# Side-chain swaps in a nanobody against a glyoxalase-family protein

The target was a glyoxalase/fosfomycin resistance/dioxygenase domain-containing protein from Pseudomonadota, and the binder was a 118-residue nanobody.

Target sequence: MDQILAIRPFVPAKDFDASKRFYRALGFTLTHEDESIAILKLGSFSFILQNFYAKEFAENCMIQLLVRDVDSWWQKTKPGELVEQFSVNAPREPALQSWGMKVGFIFDPSGVLWHVAEVPF

Starting nanobody: QVQLVEYGGGSVQAGGYLRLSCVASGSISSINAYGWYRQAPGKERELVASILRDGKTVYADSVKGRFTISRDNAKNTVYLQMNSLKPEDTAVYYCAASTPHSPDPDYWGQGTQVTVSS

Structure prediction before any mutation:
């Protein structure tokens, strides 16, 4: 029996409320919050959004989200529609990367970079 | 600072072949991957092939079996052998070099035109 229940990274937020709204718009569910943290869940996976910001931490924080079909996920999620609403850097459409994965890139409001990478069945 | 210079572009009939070369110079020790990208008019730039430091190669489905990427470390040169060329392969071809942490290649060449006539 595996004793490990989860690994949850801490993710910084420059504007905590804006980041919460951003991740909910991406399809995450907010399952717990207080003034210092929010737990954001997608399926069985989660991370902890911190009401804490350091530029070098946020802009060097990268998270890989593995999906079975990145084009389908992208079409459903429509991350390009969040650009004006949240003043984020424009996402990069899924494309074959030099390391062999098909990856789309999403920036959050604090400069955190998400790699949405495809691992087909 | 890395400089990349492409050679070998040109015009060829469908079914023909071309070999592109990319000579890298400068601070190349940090480069994890070299790649060939192409851009046809009105289309987005796309990866054609890449070769990683460990020798692993990656190919776009549209070129598998027809194109081969290789490198000569002694000459700091990356090659793209393009066989069985089709009009759909017509594009400007760019050499690019990547470090491990960037979502985009860090360095780009000027590009070389490849034109395939029917």
């Amino acid at each position: 029996m595996d004793q490990i229940l989860a690994i949850r990274p801490f993710v910084p937020a420059k504007d905590f409320d804006a980041s919460k709204r951003f991740y909910r718009a991406l399809g995450f569910t907010l399952t717990h919050e207080d003034e210092s943290i929010a737990i954001l869940k997608l399926g069985s996976f989660s991370f902890i959004l911190q009401n804490f910001y350091a530029k070098e931490f946020a802009e060097n924080c990268m998270i890989q989200l593995l999906v079975r079909d990145v084009d389908s996920w992208w079409q459903k999620t429509k991350p390009g529609e969040l650009v004006e609403q949240f003043s984020v850097n424009a996402p990069r459409e899924p494309a074959l990367q030099s390391w062999g994965m098909k990856v789309g890139f999403i920036f959050d409001p604090s400069g955190v970079l998400w790699h949405v990478a495809e691992v087909p069945f | 600072q890395v400089q990349l210079v492409e050679y070998g572009g040109g015009s060829v009939q469908a079914g023909g072949y071309l070999r592109l070369s990319c000579v890298a110079s400068g601070s190349i020790s940090s480069i994890n991957a070299y790649g060939w990208y192409r851009q046809a008019p009105g289309k987005e730039r796309e990866l054609v092939a890449s070769i990683l430091r460990d020798g692993k190669t990656v190919y776009a489905d549209s070129v598998k079996g027809r194109f081969t990427i290789s490198r000569d470390n002694a000459k700091n040169t990356v090659y793209l052998q393009m066989n069985s060329l089709k009009p759909e392969d017509t594009a400007v071809y760019y050499c690019a070099a990547s470090t491990p942490h960037s979502p985009d290649p860090d360095y780009w060449g000027q590009g070389t035109q490849v034109t395939v006539s029917s």

Numbering runs sequentially along each chain, without an antibody scheme. All structures and binding changes were predicted by computer rather than measured.

The starting site centred on target residues L96 to G100, where a short loop joins two strands. Binder framework residue L47 lay against target L96. In the binder's second complementarity-determining region (CDR2), V58 met target L96 and G100, and S50 hydrogen-bonded to the backbone of target S98. In CDR3, P103 rested on target F105, and D104 formed a salt bridge with target R92.

Each candidate was compared with the working design, the best sequence up to that point.

## Candidate 1: L52T

Binder L52, in CDR2, grazed target S98 and W99. With threonine there, predicted binding was reduced. The complex could not be modelled reliably, so a loss of nonpolar surface was only a possible cause.

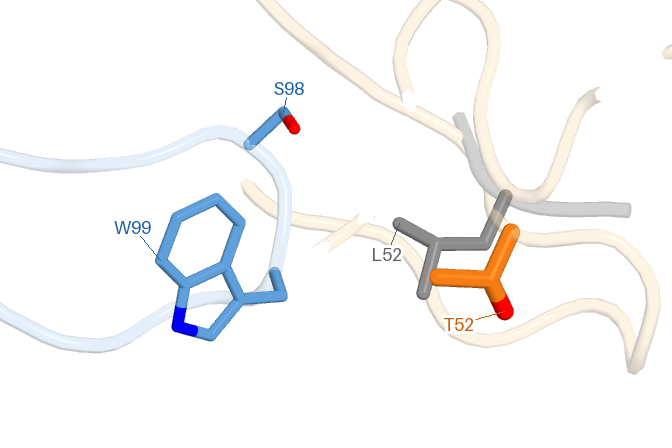
L52T beside target S98 and W99, with the old side chain gray, the new one orange and target residues blue. Only one of the repeated predictions is pictured each time, with dashes for its possible hydrogen bonds; the text follows the consensus of the predictions, so the two can differ.

## Candidate 2: V58L + D104K

Binder V58 touched target L96 and G100, while D104 paired with target R92. The swaps were expected to reduce affinity, and no dependable pose emerged. Lysine may have been repelled by R92, but its effect could not be separated from leucine's.

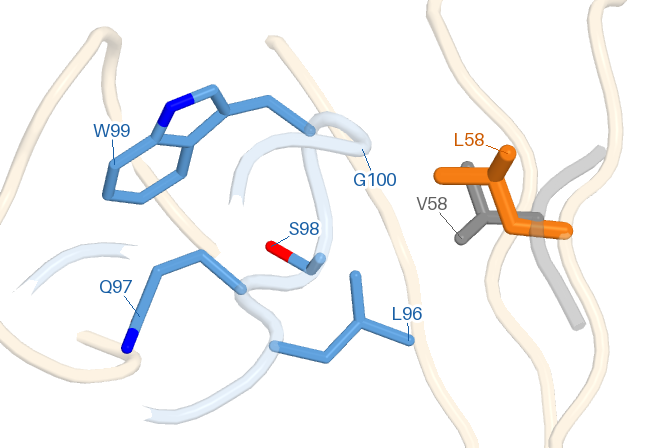
V58L with target L96 to G100.

## Candidate 3: L52F

Phenylalanine replaced binder L52 at the edge of target S98 and W99. Predicted binding was reduced, and the nanobody's placement was uncertain. Since threonine had also fared poorly, leucine's size and shape may have suited this position.

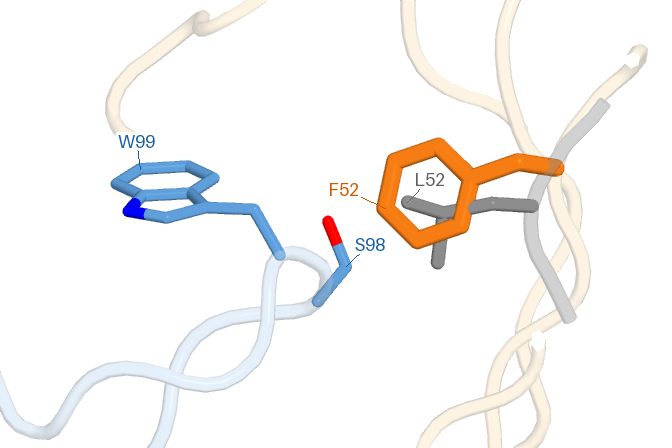
L52F near target S98 and W99.

## Candidate 4: V58S + P103K

These swaps changed binder V58, against target L96 and G100, and binder P103, against target F105. Together they reduced predicted binding. There was no trustworthy pose, but polar side chains were plausibly poor partners for these nonpolar surfaces.

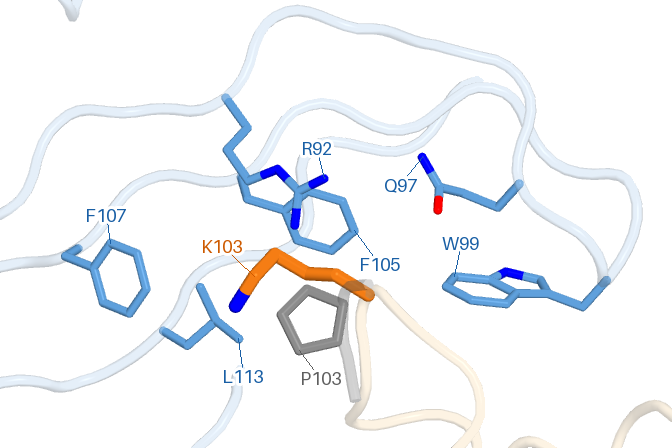
P103K among target residues including R92, F105 and F107.

## Candidate 5: V58L + D104E

Binder V58, beside target L96 and G100, and binder D104, the partner of target R92, each grew by one carbon. Expected affinity fell, and the binding geometry was unresolved. Both swaps preserved chemical character, suggesting that size or shape mattered at one or both positions.

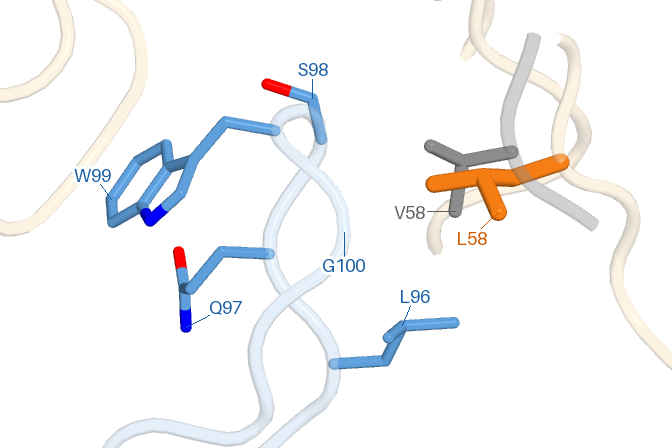
V58L alongside target L96 to G100.

## Candidate 6: N32I

Binder N32, in CDR1, had no persistent target contact. Swapping it for isoleucine reduced predicted binding. No reliable pose resulted, and the contacts offered no explanation.

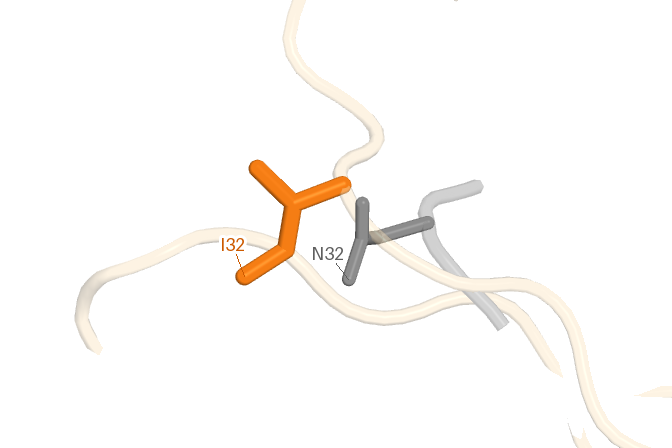
N32I, with no target residue close enough to draw.

## Candidate 7: N32F + S98D

Binder N32 lacked a steady partner, and binder S98, in CDR3, only brushed the target's own S98. With both replaced, predicted binding was improved, and this candidate became the working design.

Binder F32 now lay against target W99, and binder D98 hydrogen-bonded to target S98. A phenyl ring offers tryptophan a broad nonpolar face, while a carboxylate readily accepts hydrogen bonds. Either swap, or both, could have supplied the gain.

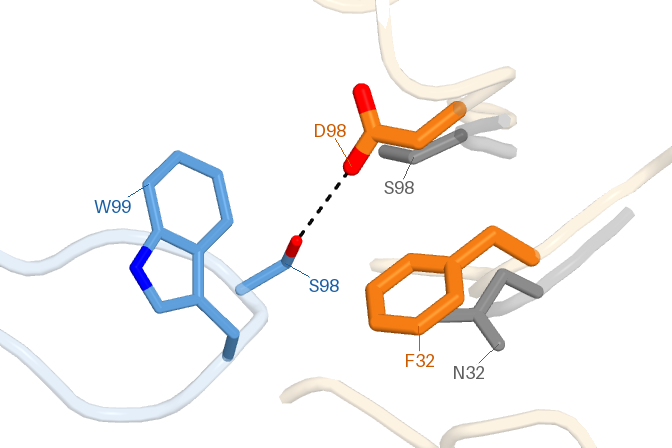
N32F + S98D with target S98 and W99.

## Candidate 8: H101Y

Binder H101, in CDR3, made no lasting contact with the target. The swap to tyrosine was expected to enhance affinity and was carried forward.

Y101 leaned against target W99 and formed a backbone hydrogen bond with target H115. Its larger ring probably covered the tryptophan better, which may also have positioned the loop for that bond.

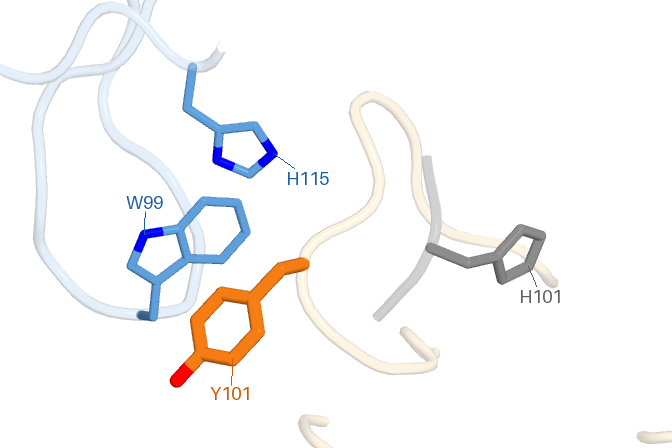
H101Y with target W99 and H115, the old binder laid onto the new pose.

## Candidate 9: S50L + V58Q

Binder S50 hydrogen-bonded to the backbone of target S98, and binder V58 contacted target L96 and G100. Replacing them greatly reduced predicted binding and left no credible pose. Leucine lacks serine's hydroxyl, and glutamine is longer and more polar than valine, so either could have disturbed a close fit.

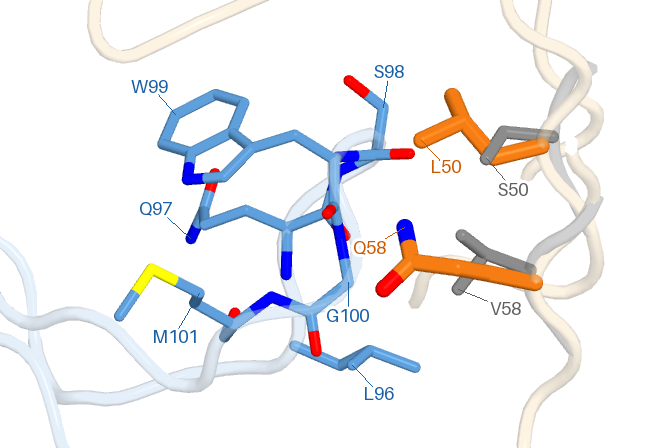
S50L + V58Q laid onto the earlier pose, with target L96 to M101.

## Candidate 10: L52Y + V58G

In the working design, binder L52 now rested against target W99, while V58 still met target L96 and G100. This pair was expected to reduce affinity sharply. The nanobody could not be placed with confidence; tyrosine may have crowded W99, or glycine may have left L96 uncovered.

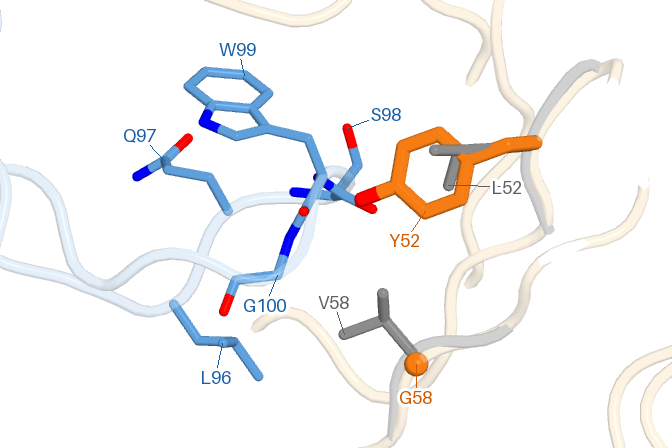
L52Y + V58G laid onto the earlier pose, with target L96 to G100.

## Candidate 11: S102W + D104Q

Binder S102 skimmed target Q97, W99 and F105, and D104 held its salt bridge to target R92. Predicted binding was essentially unchanged, and the swaps were not kept.

W102 reached target M62 and L113. Q104 still touched R92 but lacked the charge pairing, and binder F32 lost contact with target W99. The gains and losses may have cancelled.

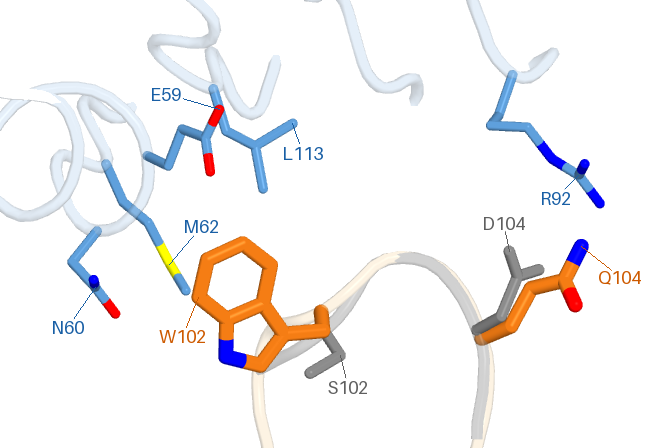
S102W + D104Q with target residues including M62, R92 and L113.

## Candidate 12: Y101L + P103D

Binder Y101 engaged target W99 and H115, while binder P103 lay against target F105 and L113. The swaps reduced predicted binding.

L101 merely grazed target N60 and M62. D103 kept contact with F105 and gained a salt bridge and a backbone hydrogen bond to target R92. These apparently could not make up for what tyrosine, proline or both had provided.

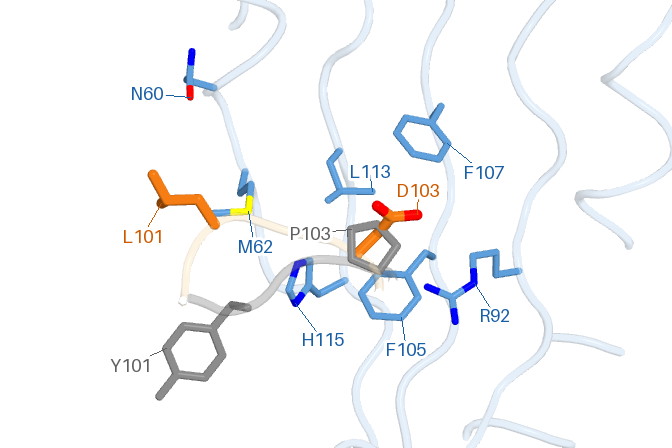
Y101L + P103D with target residues including M62, R92, F105 and H115.

## Candidate 13: D98I + S102A

Binder D98 hydrogen-bonded to target S98, and binder S102 lightly touched target Q97, W99 and F105. Expected affinity stayed about the same, so the working design was retained.

I98 only brushed target S98, and A102 remained marginal to W99 and F105. The hydrogen bond therefore seemed dispensable, unless alanine had offset its loss.

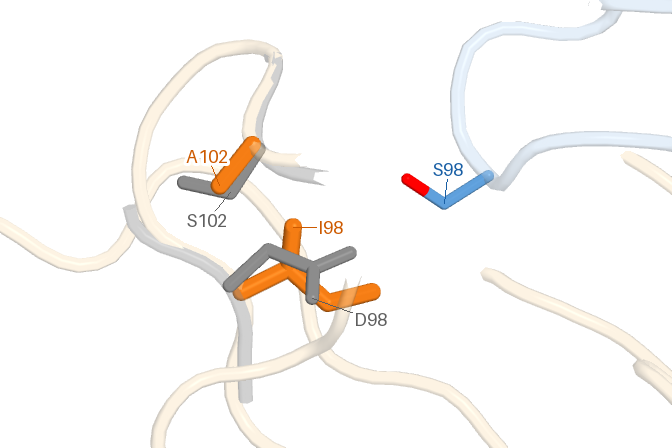
D98I + S102A with target S98.

## Candidate 14: K56R + P100T

Binder K56, in CDR2, had glancing contact with target W99, and binder P100, in CDR3, had no steady partner. Predicted binding was greatly improved, and both swaps entered the working design.

Neither R56 nor T100 touched the target consistently, although binder P103 gained contact with target R92. Removing a proline may have let CDR3 settle differently, but the contacts did not explain so large a gain or show which swap caused it.

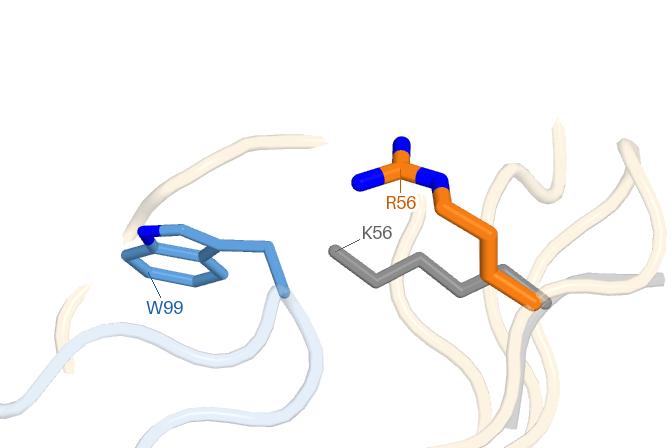
K56R with target W99.

## Candidate 15: F32A + Y101M

Binder F32 and Y101 both lay against target W99, and Y101 also bonded to target H115. Replacing these rings was expected to reduce affinity.

M101 preserved the tyrosine's contacts, but A32 had no stable partner. Binder L52 also lost its contact with W99, and binder P103 its contact with target R92. Less aromatic surface around the tryptophan may have loosened the wider interface.

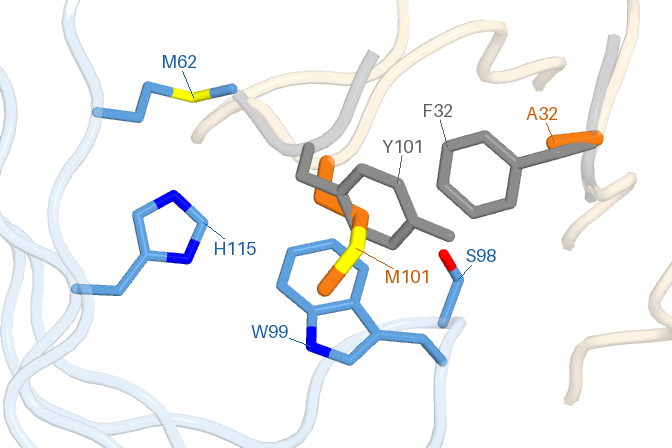
F32A + Y101M with target M62, S98, W99 and H115.

## Candidate 16: T99V + S102R

Binder T99 had no regular target contact, and binder S102 only skirted target M62, W99 and F105. The pair improved predicted binding and was carried forward.

R102 hydrogen-bonded to the backbone of target E59 and lay along target L113, as suits a long nonpolar stem with a polar tip. V99 made no steady contact, though it could have helped by shaping the loop.

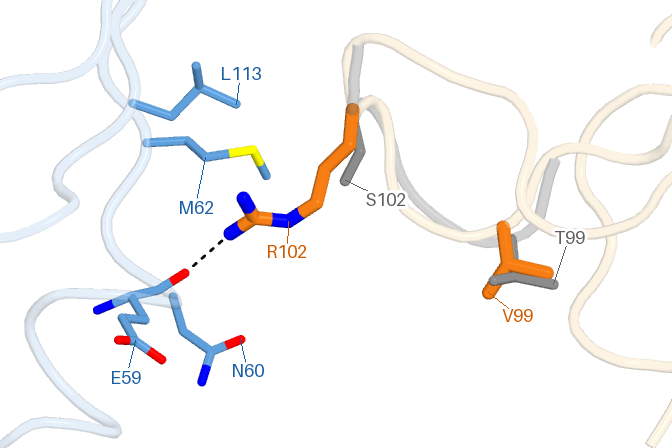
T99V + S102R with target E59, N60, M62 and L113.

## Candidate 17: F32L + P103E

Binder F32 contacted target W99, and binder P103 nestled against target R92, F105 and F107. Predicted binding was reduced by these swaps.

L32 had no steady contact, and E103 kept F105 and F107 but lost R92 despite their opposite charges. Binder L47 gained contact with target S98. Losing the phenyl ring, proline's rigidity or both probably outweighed that addition.

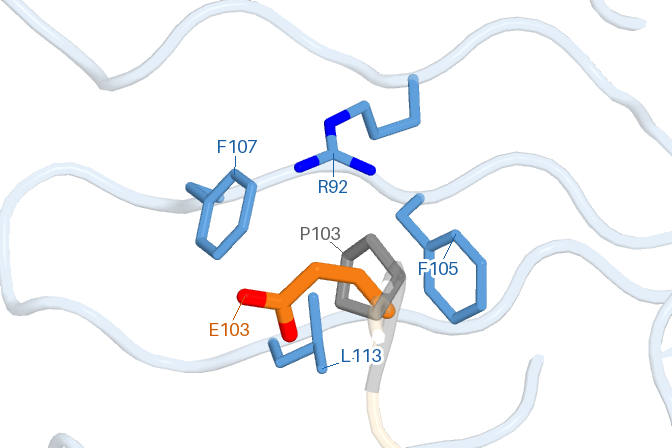
P103E with target R92, F105, F107 and L113.

## The resulting design

Candidate 16 was the best overall, carrying N32F + K56R + S98D + T99V + P100T + H101Y + S102R. Its interface was modelled with confidence, and its predicted binding was greatly improved over the start.

Final sequence: QVQLVEYGGGSVQAGGYLRLSCVASGSISSIFAYGWYRQAPGKERELVASILRDGRTVYADSVKGRFTISRDNAKNTVYLQMNSLKPEDTAVYYCAADVTYRPDPDYWGQGTQVTVSS

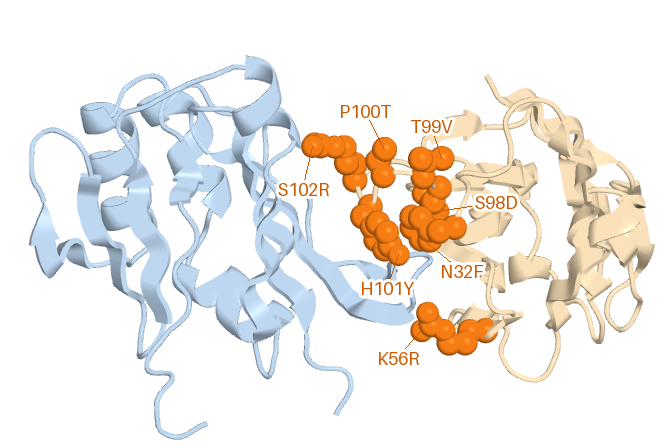
The whole final complex, with the target pale blue, the binder pale orange and side chains that differ from the start as orange spheres.

## What this target wants from a binder

The predictions favored surrounding target W99 with aromatic rings at binder positions 32 and 101 and leucine at 52. Along target L96 to G100, they favored keeping the binder's small hydrogen-bonding S50 and compact nonpolar V58. Every candidate that altered V58 fared worse, though each carried a second swap.

In CDR3, the preferred arrangement placed proline at 103 against target R92, F105 and F107, aspartate at 104 opposite R92, and arginine at 102 reaching target E59 and L113. Binder R102 was supported only together with V99. Likewise, R56 and T100 were favored as a pair, despite lacking steady target contacts. Binder position 98 appeared more tolerant.

The changes to avoid, as judged by these predictions and mostly from paired swaps, were removing the rings around target W99, resizing binder L52 or V58, putting bulk at 50, introducing charge at 103 and reversing the charge at 104.